User: The target is a Megasphaera transposase, possibly just one domain of it: MYLTQSNVIRGLSKQEYTMLREMCQYSNNLYNVAVYTIRQHYFDTRQFLRYEENYPICKENENYGLLQAGVAQQILKMADRSFRSFFGILQKVKAGDYQSKDVLHPEIAFLR

The starting design is a 77-residue minibinder: GLSEAEKKLIDKILDKILKKEIKELKEYKKSDEGGGISDELVEAIIKNQKEMFEDAKEMLENDPELAKAFLKEAKKQ

Here is the predicted structure of the unmutated complex.
Amino acid sequence: MYLTQSNVIRGLSKQEYTMLREMCQYSNNLYNVAVYTIRQHYFDTRQFLRYEENYPICKENENYGLLQAGVAQQILKMADRSFRSFFGILQKVKAGDYQSKDVLHPEIAFLR
Amino acid sequence: GLSEAEKKLIDKILDKILKKEIKELKEYKKSDEGGGISDELVEAIIKNQKEMFEDAKEMLENDPELAKAFLKEAKKQ
């Protein structure tokens, strides 16, 4: 556990510890926002909101701006990954076949 | 609607996928790419995954044609 050892905590100033806690909170908040937008989009439209479509929506969220951009983008990719297996199956079922320009998109492939 | 056997199979398939996703997340956290992710974030992701899969079960139980198509596609995996 990264922060469970008292020796790790002892090596940080109060300011550094507070900053790390805030970054963890912003990260959790952004992940929850990203998951919420994906779930709401699916319930509203029956379509999976992929990272490329979710990114411009989530970029406007205040938690995104409080994180380093690379960290924020990784969190949005983790939210996309969280839905990959289930929605990949549903996408194939709904279409009946693959889209005309693609046979199977690699990043949508089902997990074995 | 769906038979009780079909509902149980949906639950079993979704639980299997959820367990695989959680295992992959924990492996990702241990990797170089995921090493910066806090334990608190990992727990938030697991919680959201569990909630998402409960919503998925409800969605499939309320749409028998989708659920039966899901079962057919999932069996190909």

Where does it sit?

Model: Its three helices lie against a helical surface of the target, where hydrophobic residues such as Tyr31, Met78, Phe86 and Ile89 mix with polar ones such as Asn32, Arg39 and Ser85. Every structure and binding outcome here is computed, and none is measured. Each variant changes the binder and is compared with the running best, initially the starting design.

User: In the binder's second helix, Asp55 forms a salt bridge with target Arg39. What does D55E do?

Model: The change is predicted to be neutral and is not kept. Glutamate makes the same bridge, so the pairing apparently accommodates a longer acid.

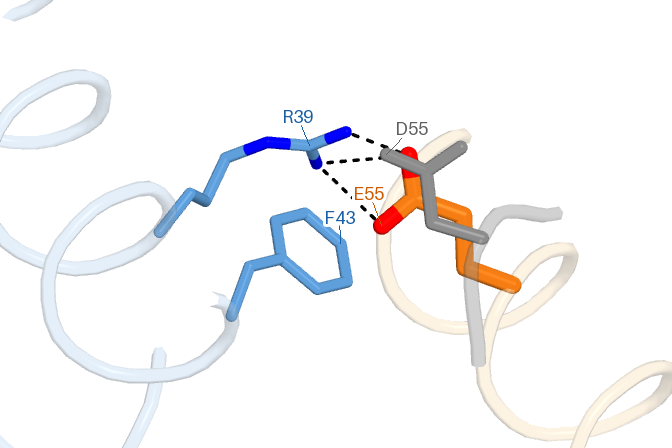
D55E near target Arg39 and Phe43, with the old side chain gray, the new one orange and target residues blue. Here and below, any dashes link polar atoms that lie close in one sampled model; the discussion ignores those that don't recur across predictions.

User: Leu66, in the third helix, rests against target Leu90. What about L66F?

Model: It is expected to hurt, so leucine stays. The variant has no reliable modelled placement, which leaves any explanation tentative, but a rigid ring may fit poorly here.

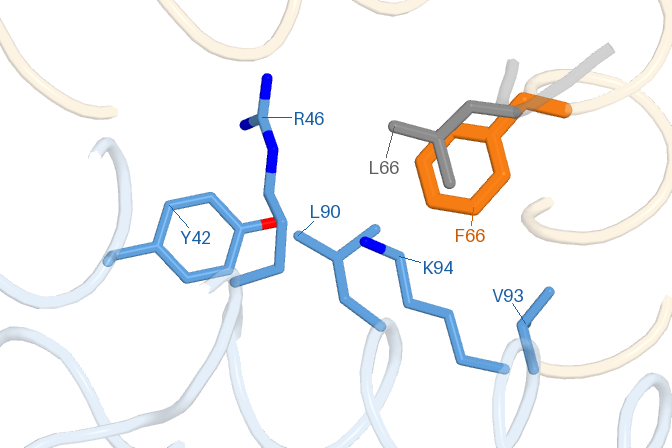
L66F with target Leu90, Val93 and Lys94.

User: Ala44, in the second helix, only grazes target Asn28 and Tyr31. How does A44N fare?

Model: Predicted affinity rises, making this the running best. Asn44 hydrogen-bonds to target Asn32, which a methyl group cannot do, and that probably contributes. The binder also repositions: its Glu33 gains a backbone hydrogen bond with target Gln74, while its Met59 leaves target Tyr42.

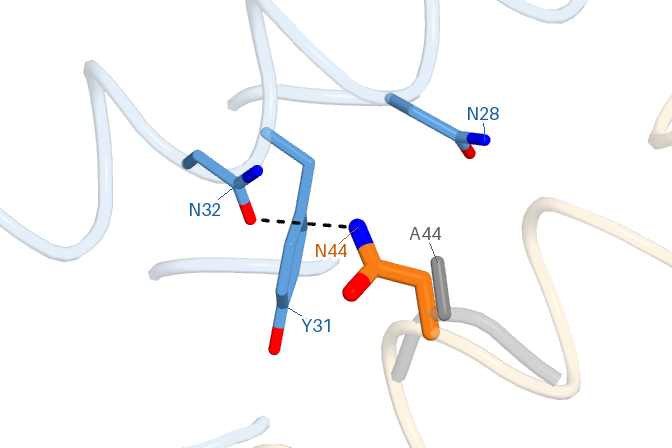
A44N with target Asn28, Tyr31 and Asn32.

User: Glu24, in the first helix, brushes target Arg81. And E24S?

Model: This is predicted to be tolerated, but is not adopted. Serine makes no lasting contact, suggesting that the glutamate contributes little at this stage.

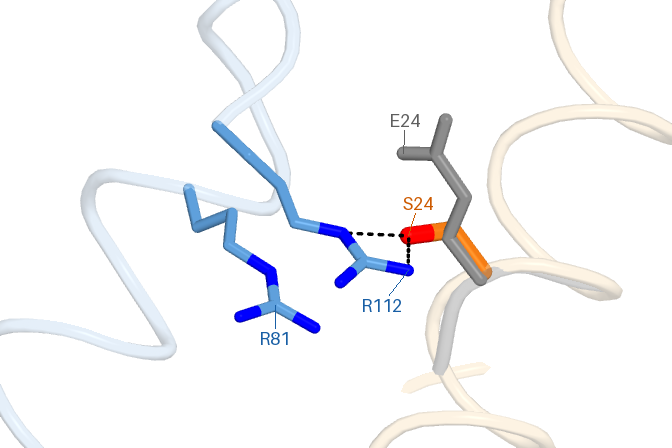
E24S near target Arg81 and Arg112, with the old binder overlaid on the new pose.

User: Phe70, in the third helix, lies against target Ile89. What happens with F70L?

Model: The change is predicted to be deleterious, and phenylalanine remains. The binder's position becomes uncertain, so the new contacts are unknown. Leucine may be too small to replace the ring's hydrophobic surface.

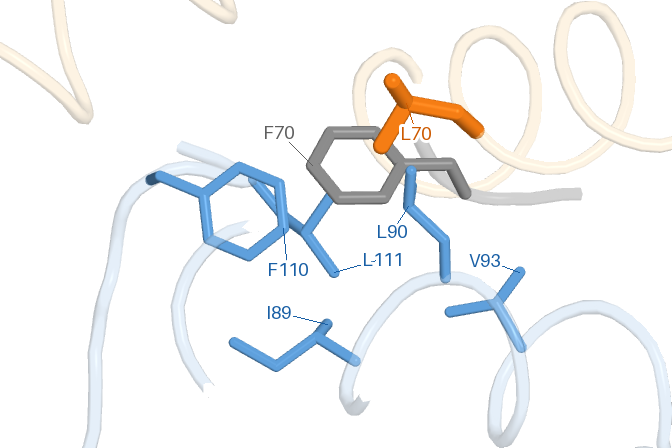
F70L with target Ile89, Leu90 and Val93.

User: Glu21, in the first helix, hydrogen-bonds to target Ser85. What does E21K do?

Model: Predicted affinity falls, and the change is dropped. Lysine still touches Ser85 but loses the hydrogen bond, and the binder's Glu33 loses its bond to target Gln74. The likely cost is giving up an acceptor, perhaps compounded by positive charge near target Arg81.

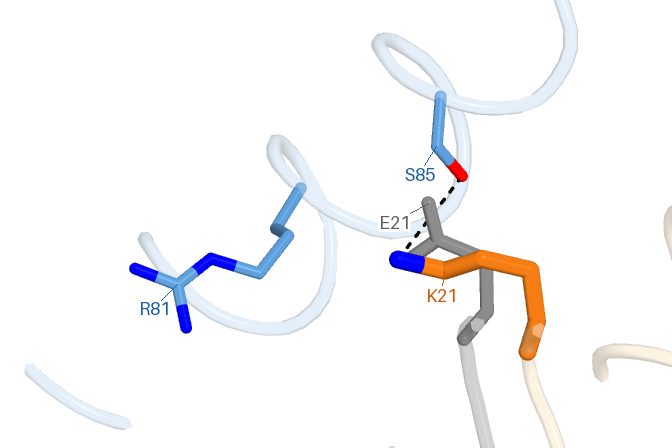
E21K with target Arg81 and Ser85.

User: Glu58, in the second helix, has no persistent partner on the target. What about E58A?

Model: A neutral result is predicted, leaving the running best as it is. Alanine finds no partner either, as expected for a position outside the interface.

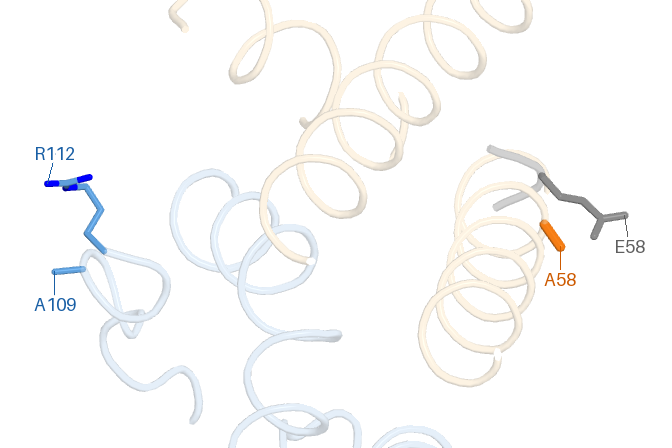
E58A with target Ala109 and Arg112.

User: The binder's Asn44 hydrogen-bonds to target Asn32. How does N44Y compare?

Model: It is predicted to be damaging, so asparagine stays. Tyrosine also bonds to Asn32 and presses against target Asn28 and Tyr31, but the binder's Leu41 loses its contact with Tyr31. The ring may crowd out a neighbor's packing, so extra contacts need not mean a better fit.

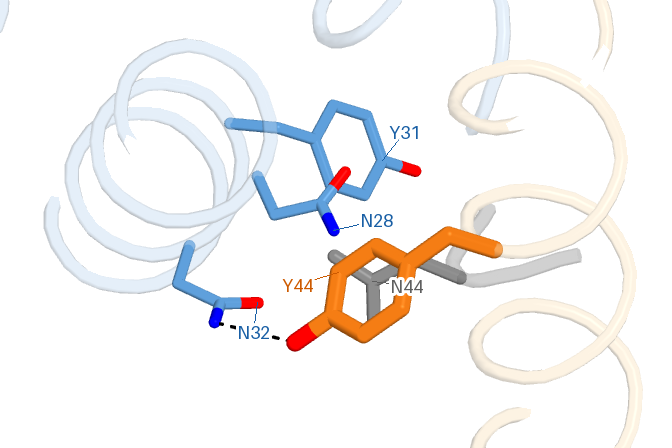
N44Y with target Asn28, Tyr31 and Asn32.

User: Back at the binder's unpartnered Glu58, what does E58Q do?

Model: Predicted affinity holds steady, and glutamate remains. Glutamine also stays clear of the target. Together with alanine, it suggests that neither charge nor length matters much here.

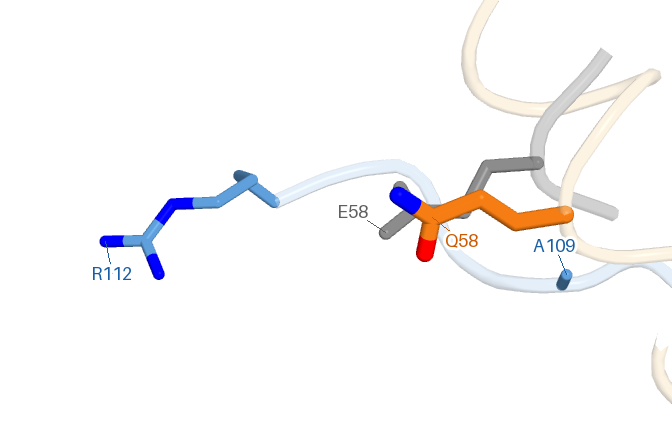
E58Q with target Ala109 and Arg112.

User: And E24Q, where the binder's glutamate lightly touches target Arg81?

Model: That change is expected neither to help nor to hurt, and is set aside. Glutamine keeps the same faint contact, again implying that the charge adds little in this pose.

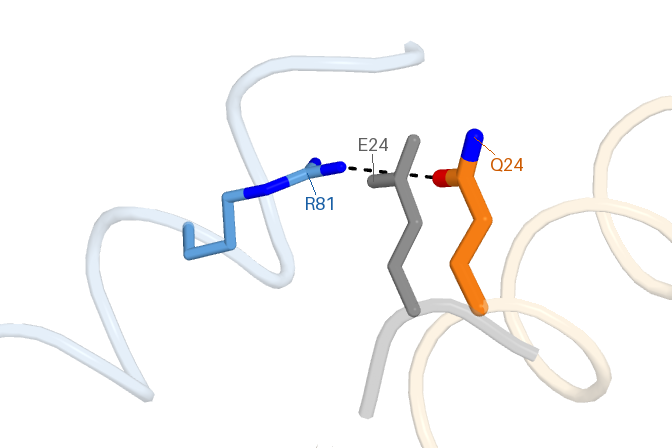
E24Q with target Arg81.

User: Glu40, in the second helix, has a salt bridge to target Arg21. What about E40N?

Model: It is predicted to be tolerated, without replacing the running best. The bridge disappears, and asparagine merely skims target Cys24 and Asn28. Such a pair may be worth little if water can satisfy both charges.

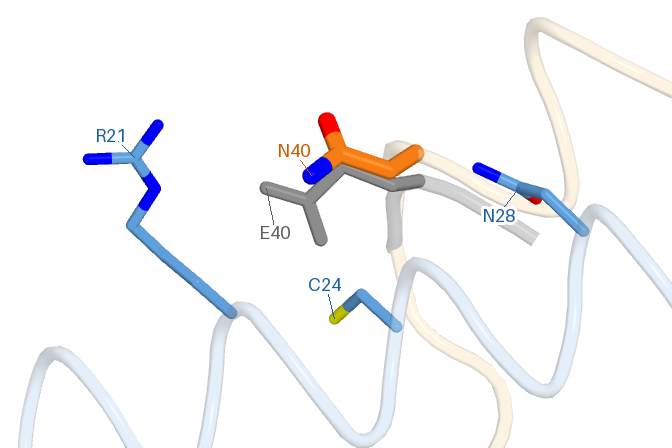
E40N with target Arg21, Cys24 and Asn28.

User: The binder's Glu21 still hydrogen-bonds to target Ser85. How does E21T fare?

Model: The swap is expected to hurt and is discarded. Threonine only just reaches target Ser82 and Ser85. Like lysine, it loses the hydrogen bond, and since it is uncharged, repulsion alone cannot explain both results.

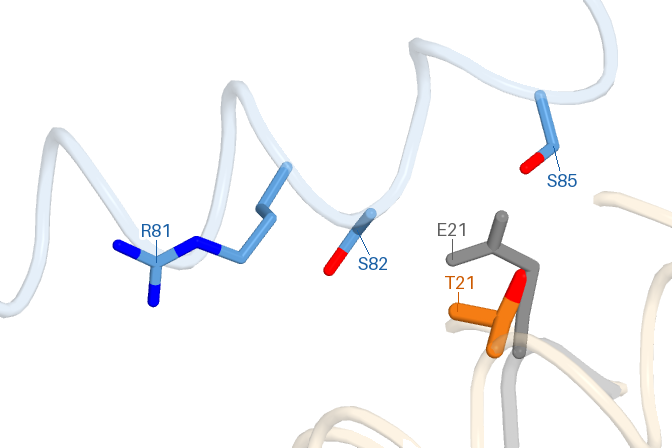
E21T with target Arg81, Ser82 and Ser85.

User: Phe53, in the second helix, has glancing contact with target Ser85 and Phe86. What does F53K do?

Model: Predicted affinity rises sharply, and this becomes the running best. Lysine lies against Phe86, and the binder settles differently, bringing its Ile17 onto Ser85 and Phe86 and its Leu18 onto Phe86. Some contacts go, including that of binder Ala56 with Phe86. Plausibly the bulky ring obstructs close seating, whereas lysine's flexible carbon chain offers a hydrophobic surface and leaves room for the first helix.

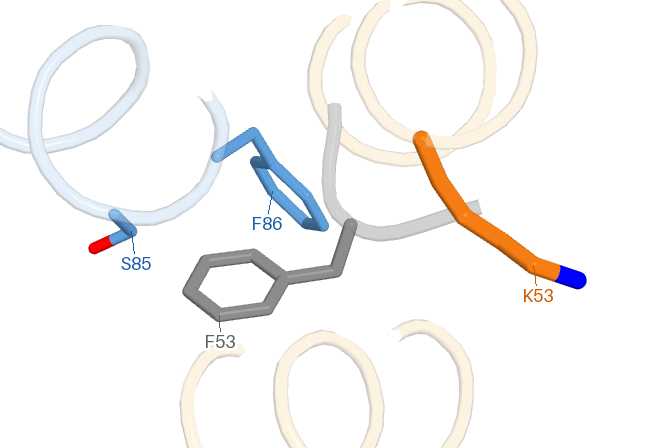
F53K with target Ser85 and Phe86.

User: The binder's Asp55 now touches target Phe87 as well as pairing with Arg39. What does D55E do in this setting?

Model: Once more it is predicted to be neutral, and aspartate stays. Glutamate keeps the salt bridge but not the Phe87 contact, which therefore seems dispensable.

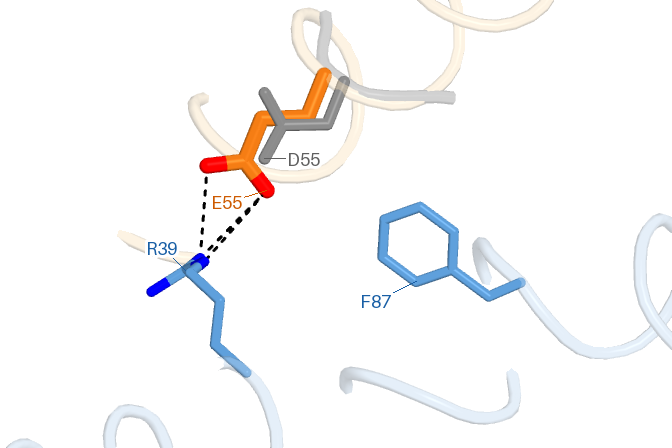
D55E with target Arg39 and Phe87.

User: Lys20, in the first helix, sits near the like charge of target Arg81. What about K20R?

Model: The change is predicted to be beneficial and is carried into the running best. Arg20 has no consistent target contact. It is still positive, but no longer sits close to Arg81, so relief of repulsion is a possible reason. No new contact explains the gain.

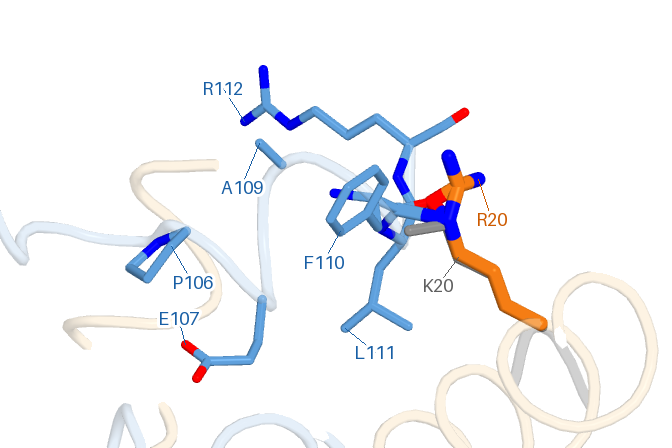
K20R with target Glu107, Phe110 and Arg112.

User: The binder's Glu21 now has a salt bridge to target Arg81, besides touching and hydrogen-bonding to Ser85. What happens with E21Y?

Model: Predicted affinity falls steeply, so glutamate is retained. Tyrosine lies against target Ser82 and Ser85 and hydrogen-bonds to Ser82, but both original polar links are gone. The binder moves, and its third helix loses contacts, Ala69 with target Val93 and Glu73 with target Lys92. As with lysine and threonine, losing the carboxylate probably matters, and here bulk may add to the cost.

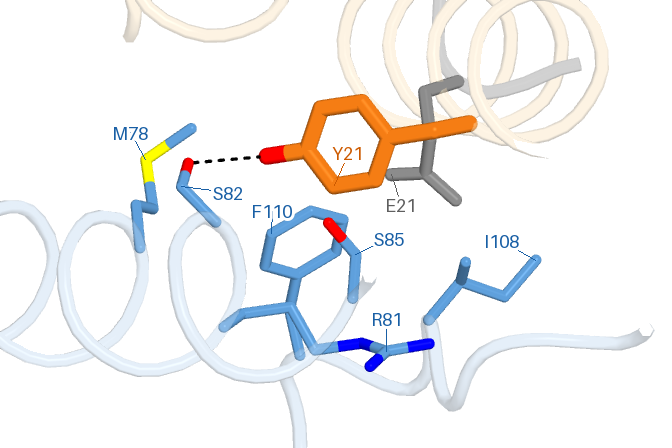
E21Y with target Arg81, Ser82 and Ser85.

User: Which design is best overall?

Model: The one combining A44N, F53K and K20R. It is predicted to bind far better than the start, with a confidently modelled interface: GLSEAEKKLIDKILDKILKREIKELKEYKKSDEGGGISDELVENIIKNQKEMKEDAKEMLENDPELAKAFLKEAKKQ

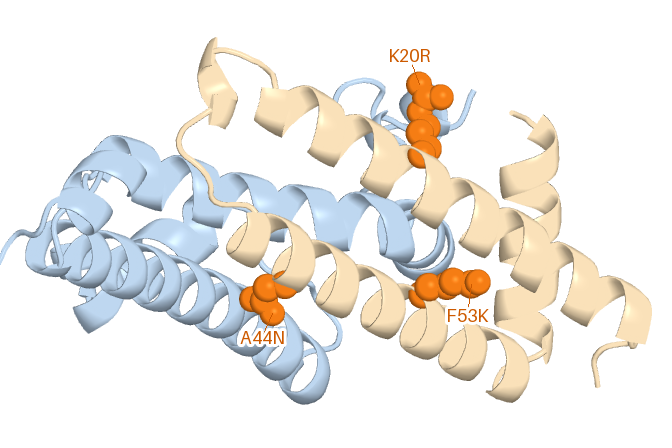
The whole final complex, with the target pale blue, the binder pale orange and side chains that differ from the start as orange spheres.

User: What does this target want from a binder?

Model: The predictions favor close hydrophobic packing supported by well-placed polar groups. Binder Ile17, Leu18, Met52 and the carbon chain of Lys53 gather around target Phe86, with flexible lysine much preferred to phenylalanine at 53. Binder Leu41 and Ile45 cover target Tyr31, and binder Tyr28 and Ile37 meet target Met78, though these positions are not varied. Along the target's Ile89, Leu90 and Val93, the favored binder residues are leucine at 66 and phenylalanine at 70.

Among the binder's polar positions, the predictions favor glutamate at 21 for target Arg81 and Ser85, a compact amide at 44 for target Asn32, and arginine over lysine at 20. Either acid serves at 55, opposite target Arg39. Positions 24, 40 and 58 tolerate the changes tried, although Glu24 pairs with Arg81 in the final model and is not retested there. The predictions argue against replacing Glu21, putting a large ring at 44, 53 or 66, and shrinking Phe70.